The site on this MoaD/ThiS family protein from a Deltaproteobacteria bacterium poses a problem of mixed chemistry. Its helices and loops set aliphatic side chains among lysines and acidic residues, so a binder must cover nonpolar surface without stranding polar groups away from water. Nothing here has been tested in the laboratory: structures and effects on binding are all model predictions.

Target sequence: MTVKAVLSALQFRKVLPHTERTLEISLPDNSTVKYVVQKLSEKVGIDIEELLKSKKVVIILKNRVLQYEEEADHKLSEGESLIFINPLIGG

Starting nanobody (VHH): QVQLQESGGGLVQPGGSLRLSCAASGFTIINYYMRWYRQAPGEEREFVAFIMKGNGVTNYADSVKGRFTISRDNGKNTLYLQMNSLKPEDTAVYFCVAILSYGELSWGQGTQVTVSS

Numbering is sequential along each chain, with no antibody scheme. Every mutant is made from the running best and compared with it.

## Mutant 1: L105N

Problem: Leu105, in the binder's CDR3, rests against target Lys14 and Val15. What does L105N do?

Solution: Predicted binding is greatly reduced, and the starting design stays. The mutant cannot be placed reliably on the target. A polar amide is probably a poor match for valine and the hydrocarbon stem of lysine.

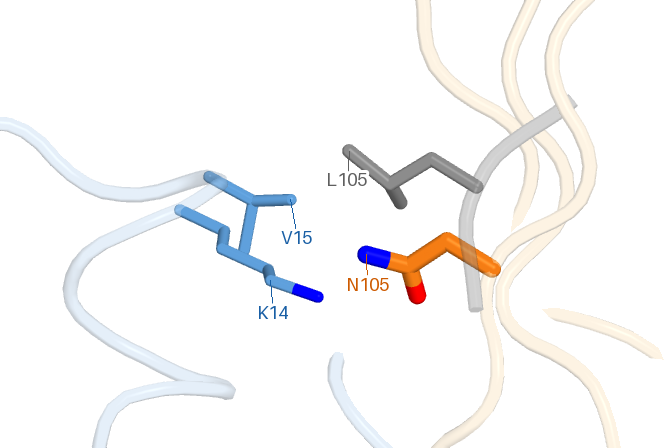
L105N is shown with the old side chain in gray, the new one in orange, and target Lys14 and Val15 in blue. Dashes in these pictures mark polar contacts in a single prediction; the text follows the consensus of the predictions, so the two can differ.

## Mutant 2: R35E

Problem: Arg35 in CDR1 hydrogen-bonds to the backbone of target Val44 and Gly45. How does the charge reversal R35E fare?

Solution: It is computed to be highly unfavorable and is dropped. No dependable complex emerges, plausibly because glutamate cannot donate hydrogen bonds to backbone carbonyls as arginine does.

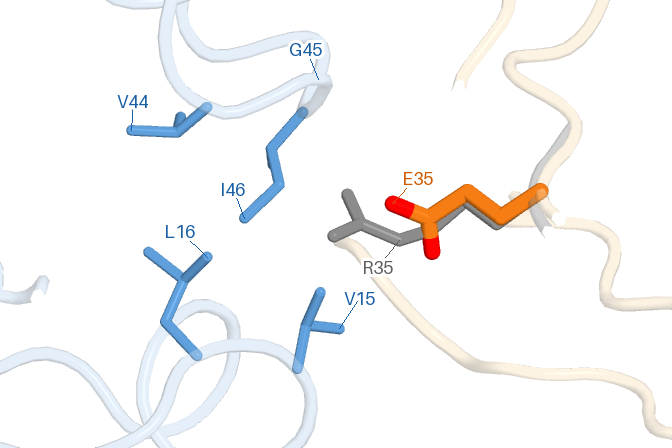
R35E is overlaid on the earlier pose, near target Val15, Val44 and Gly45.

## Mutant 3: G103N/E104D

Problem: In CDR3, the Gly103 backbone hydrogen-bonds to target Lys14, which binder Glu104 only grazes. What follows from G103N/E104D?

Solution: The pair is expected to reduce affinity sharply and is discarded. The binding mode becomes uncertain. A side chain at 103 may disturb the backbone bond, but the shorter acid at 104 could also contribute.

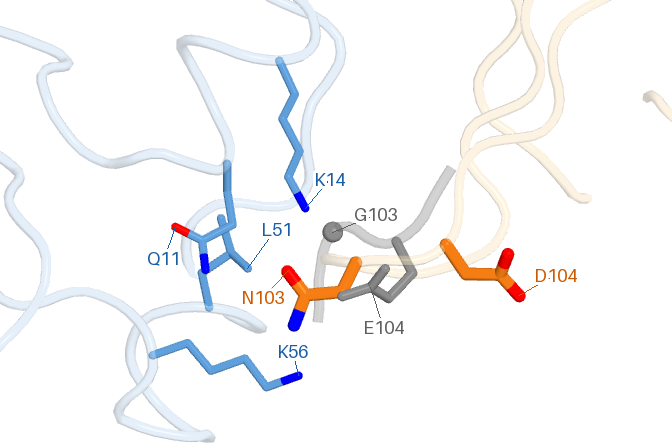
G103N/E104D appears with target Gln11, Lys14, Leu51 and Lys56.

## Mutant 4: Y33W

Problem: Tyr33 in CDR1 lies across target Gly45, Ile46 and Asp47. What is the effect of Y33W?

Solution: Predicted binding is much reduced, so tyrosine stays. The model finds no convincing arrangement; the broader indole may not fit against this loop.

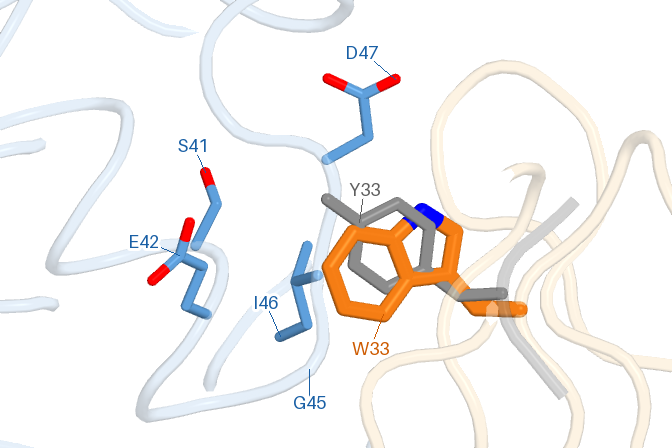
Y33W is drawn beside target Gly45, Ile46 and Asp47.

## Mutant 5: Y102G

Problem: Tyr102 in CDR3 leans on target Ser54 and Lys56, and its backbone hydrogen-bonds to target Glu50. What happens with Y102G?

Solution: Predicted binding is improved, making this the running best. The ring's contacts vanish, but the backbone bond survives. Binder Tyr33, Lys53 and Ile99 gain packing against target Ser41, Asp47 and Ile46, respectively. Removing the ring, or freeing the backbone, may let the rest of the nanobody settle closer.

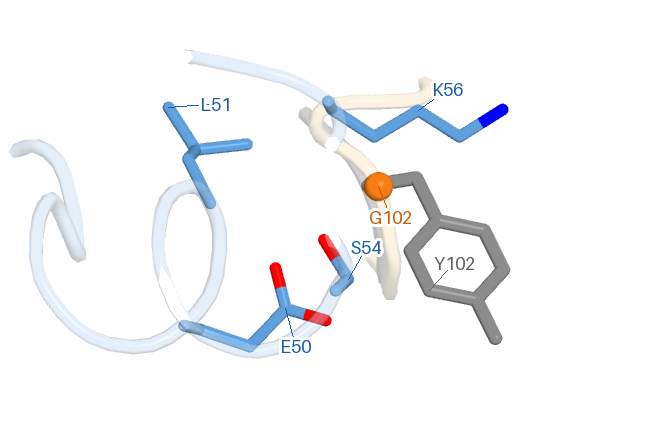
Y102G is shown with target Glu50, Ser54 and Lys56.

## Mutant 6: F50L/G102A

Problem: Phe50 in CDR2 covers target Glu42 through Gly45, while binder Gly102 holds the backbone bond to Glu50. How does F50L/G102A compare?

Solution: It is computed to be strongly unfavorable, and neither mutation is kept. Its position on the target is unresolved. Leucine may cover less surface, or alanine may restrict CDR3; the two cannot be separated here.

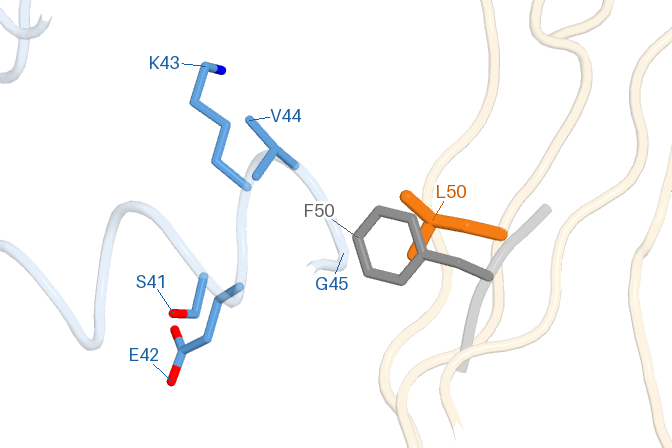
F50L faces target Ser41 through Gly45.

## Mutant 7: G103D

Problem: Binder Gly103 bonds to target Lys14 through its backbone. What comes of placing an acid there with G103D?

Solution: This is expected to reduce affinity greatly, so glycine remains. No reliable complex forms in the model. Any attraction to the lysine is apparently outweighed, perhaps by the loss of glycine's small size and backbone freedom.

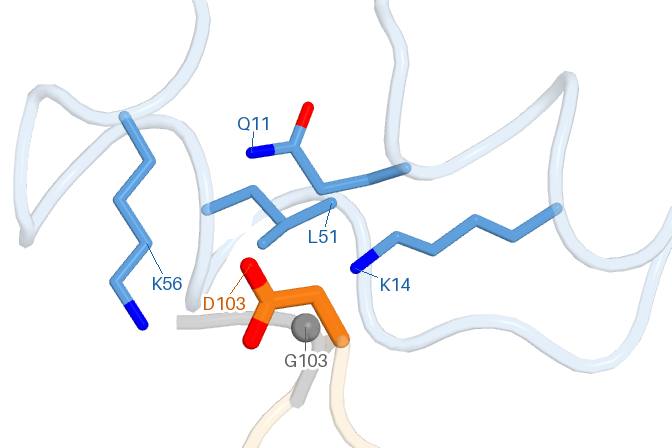
G103D sits among target Gln11, Lys14, Leu51 and Lys56.

## Mutant 8: F50W/S101V

Problem: Binder Phe50 spans target Glu42 through Gly45, and Ser101 in CDR3 brushes target Glu50. What does F50W/S101V do?

Solution: Predicted binding is reduced, and the pair is set aside. Trp50 misses Lys43 but retains the other contacts, while Val101 remains peripheral. Binder Tyr33 loses target Ser41, and Ile99 loses target Ile46. The larger ring may prop the surfaces apart, though valine could share the blame.

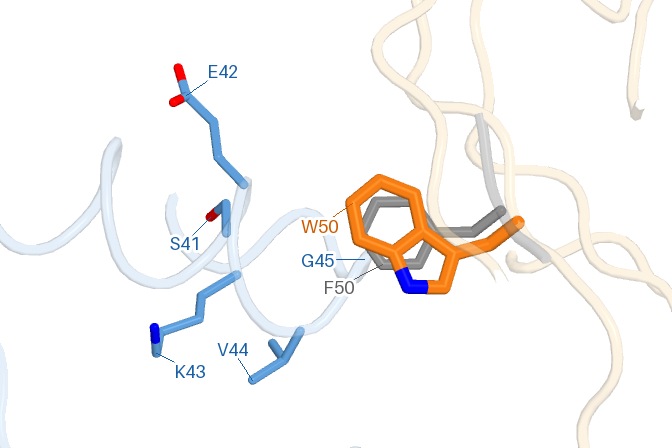
F50W is drawn against target Ser41 through Gly45.

## Mutant 9: M52V

Problem: Met52 in CDR2 presses against target Glu42. How does M52V fare?

Solution: The mutation is expected to enhance affinity and joins the running best. Val52 only skims target Ser41 and Glu42, but binder Val57 now meets Glu42, and binder Ile99 reaches target Val15. A shorter side chain seems to make room for other residues to engage.

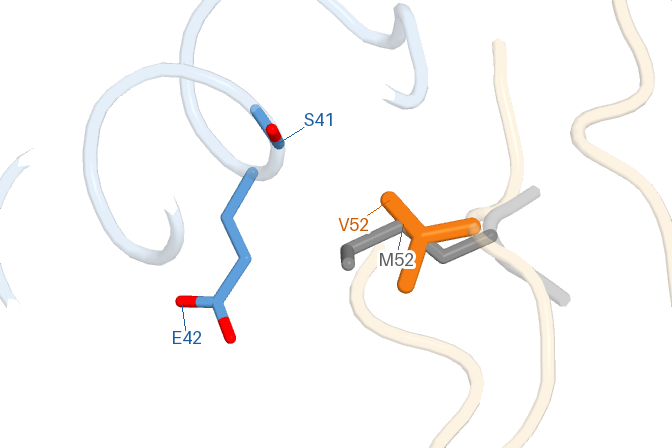
M52V appears beside target Ser41 and Glu42.

## Mutant 10: R35F

Problem: Binder Arg35 now touches target Val15 as well as bonding to the Val44 and Gly45 backbone. What results from R35F?

Solution: Predicted binding is severely reduced, and arginine is retained. The docking is too uncertain to interpret. Phenylalanine could in principle pack against valine, but its inability to make those hydrogen bonds probably matters more.

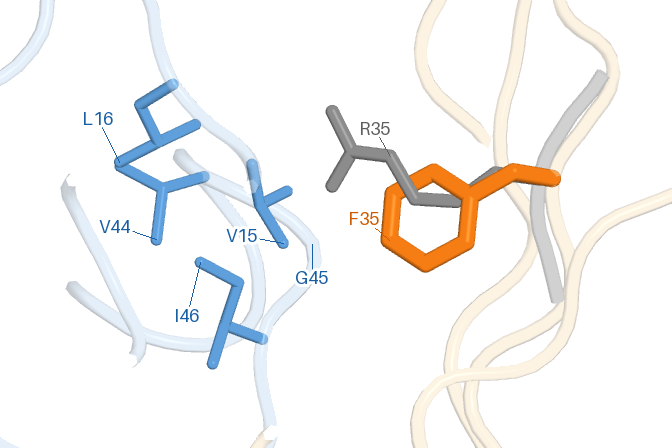
R35F is superimposed on the earlier pose, with target Val15, Val44 and Gly45.

## Mutant 11: Y33T

Problem: Binder Tyr33 contacts target Ser41, Gly45, Ile46 and Asp47. What happens with Y33T, which keeps a hydroxyl on a smaller frame?

Solution: The change is computed to be very unfavorable and is not adopted. Thr33 reaches only Gly45, and binder Arg35 and Ile99 both lose target Val15. Taken with Y33W, this suggests that the loop suits a ring of tyrosine's size.

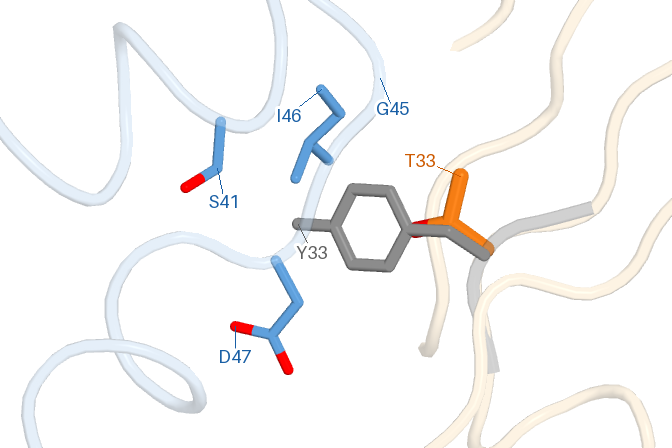
Y33T is shown with target Ser41, Gly45, Ile46 and Asp47.

## Mutant 12: G103Y

Problem: Binder Gly103 offers target Lys14 a backbone hydrogen bond. What is the effect of adding a ring with G103Y?

Solution: Predicted binding is greatly reduced, and the running best stands. Tyr103 nestles against target Gln11, Leu51 and Lys56, but the Lys14 bond disappears. So do the bond from binder Gly102 to Glu50 and the contact of binder Ile99 with Val15. Accommodating the ring likely displaces CDR3.

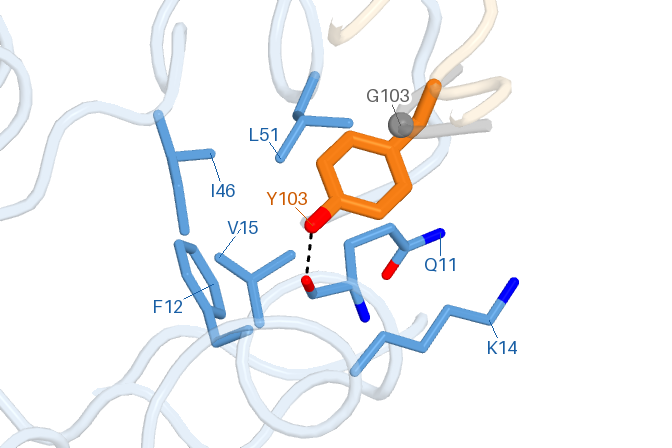
G103Y is surrounded by target Gln11, Lys14, Val15 and Leu51.

## Mutant 13: G103F

Problem: How does G103F, a ring without the hydroxyl, compare with glycine and its bond to target Lys14?

Solution: It is expected to reduce affinity, though less than tyrosine, and is also dropped. Phe103 contacts target Gln11, Lys14, Val15 and Leu51, and binder Asn59 gains a hydrogen bond to the target Lys43 backbone. However, the Lys14 bond is lost, along with packing by binder Lys53 on Asp47 and binder Ile99 on Val15 and Ile46. Local gains appear to cost the wider fit.

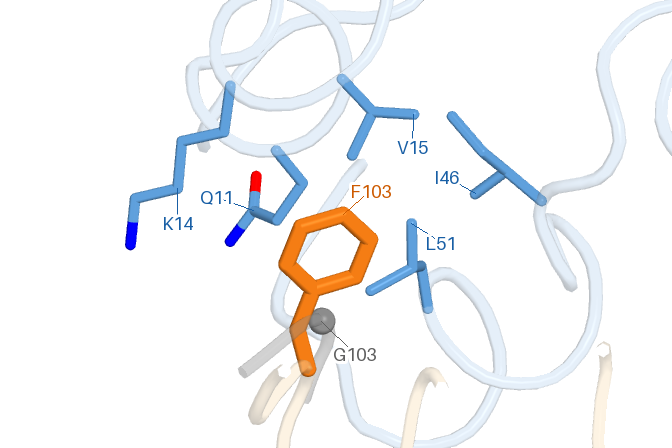
G103F is drawn with target Gln11, Lys14, Val15 and Leu51.

## Mutant 14: V52T/S101P

Problem: Binder Val52 lightly touches target Ser41 and Glu42, and binder Ser101 scarcely reaches target Glu50. What does V52T/S101P do?

Solution: The pair is computed to be favorable and becomes the running best. Thr52 sits against Glu42, Pro101 stays marginal, and binder Ile99 loses target Val15. Threonine's polarity may suit the acidic neighbor, and proline may stiffen CDR3, but this mutant alone cannot assign credit.

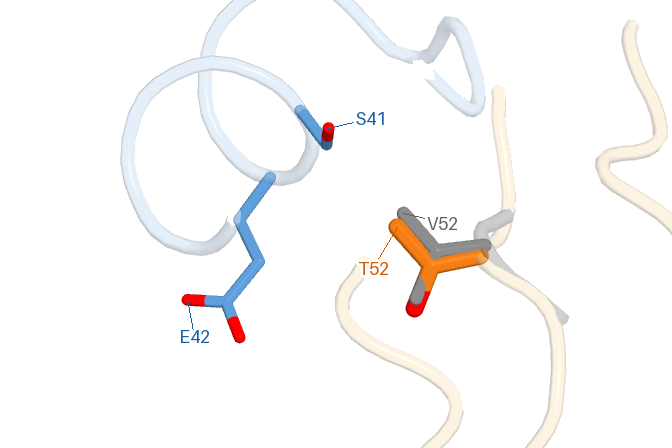
V52T lies next to target Ser41 and Glu42.

## Mutant 15: R35W/T52K

Problem: Binder Arg35 engages target Val15 and the Val44 and Gly45 backbone, while binder Thr52 meets Glu42. What follows from R35W/T52K?

Solution: Predicted binding is drastically reduced, and both mutations are rejected. There is no trustworthy structure to inspect. Losing arginine's hydrogen bonds would fit the earlier results at 35, although lysine's length at 52 may also hurt.

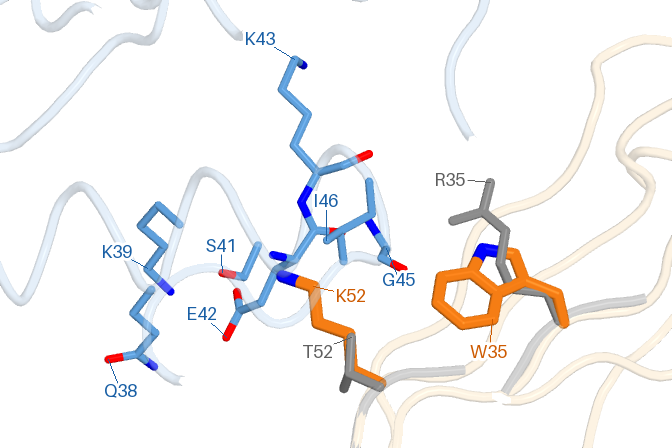
R35W/T52K is laid over the earlier pose, near target Glu42, Gly45 and Ile46.

## Mutant 16: V57I

Problem: Val57 in CDR2 rests on target Glu42. What does the extra carbon of V57I do?

Solution: Predicted binding is essentially unchanged, so valine stays. Ile57 makes the same contact, suggesting that the added carbon finds little more to cover.

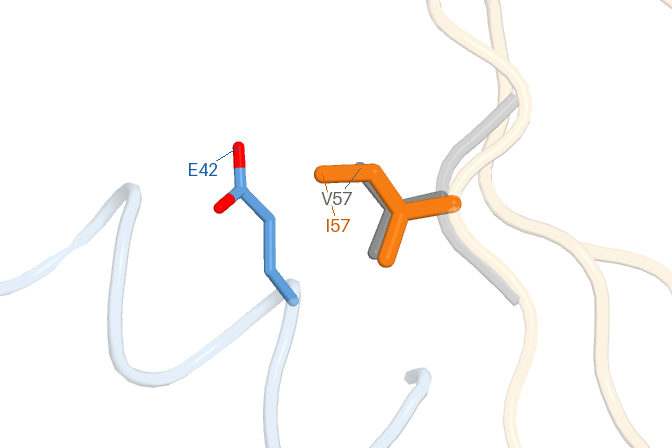
V57I is shown beside target Glu42.

## Mutant 17: V57I/P101S

Problem: Binder Val57 contacts target Glu42, and binder Pro101 just grazes target Glu50. How does V57I/P101S fare?

Solution: The pair is computed to be about neutral and is not carried forward. Both contacts persist. Since V57I alone changes little, proline seems dispensable, which points to Thr52 as the likelier source of the gain in mutant 14.

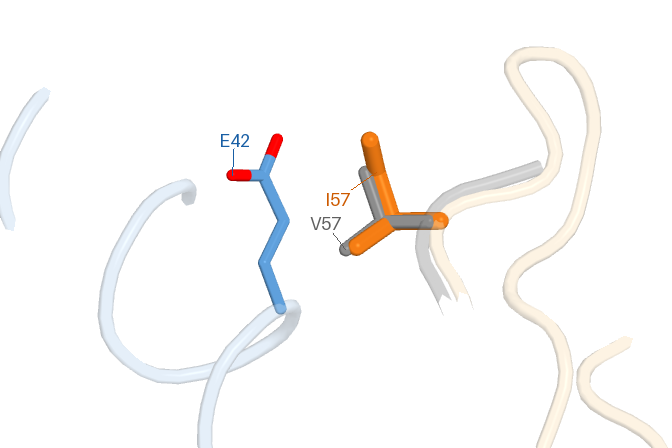
V57I from the double mutant appears with target Glu42.

## What this target wants

The overall best is mutant 14, which differs from the start by M52T/S101P/Y102G. Its predicted binding is greatly improved, and its interface is modelled with confidence.

Final sequence: QVQLQESGGGLVQPGGSLRLSCAASGFTIINYYMRWYRQAPGEEREFVAFITKGNGVTNYADSVKGRFTISRDNGKNTLYLQMNSLKPEDTAVYFCVAILPGGELSWGQGTQVTVSS

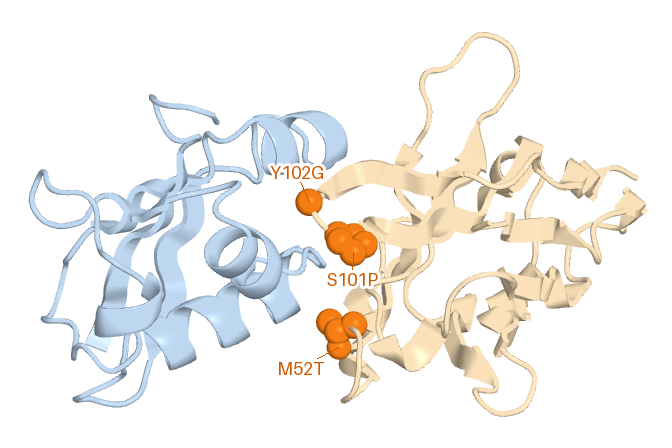
The final complex has the target in pale blue, the binder in pale orange and the side chains that differ from the start as orange spheres.

The predictions favor a binder that grips the target from Ser41 to Asp47, with Arg35 donating hydrogen bonds to the backbone and single aromatic rings at Tyr33 and probably Phe50. Binder Lys53 adds a salt bridge to Asp47, Asn55 a hydrogen bond to Glu42, and Ile99 packing against Ile46, while framework Tyr37 bonds to the target Val15 backbone. These supporting roles are untested by mutation.

In CDR3, they favor glycines at 102 and 103, whose backbones bond to target Glu50 and Lys14, and nonpolar Leu105 against target Val15. Facing target Glu42, position 52 does best with a compact residue such as threonine, and 57 accepts valine or isoleucine. Position 101 tolerates serine or proline.

The changes to avoid, by these predictions, are replacing Arg35, enlarging or shrinking Tyr33, making 105 polar, and adding a side chain at 103, where new packing does not appear to repay the lost backbone bond.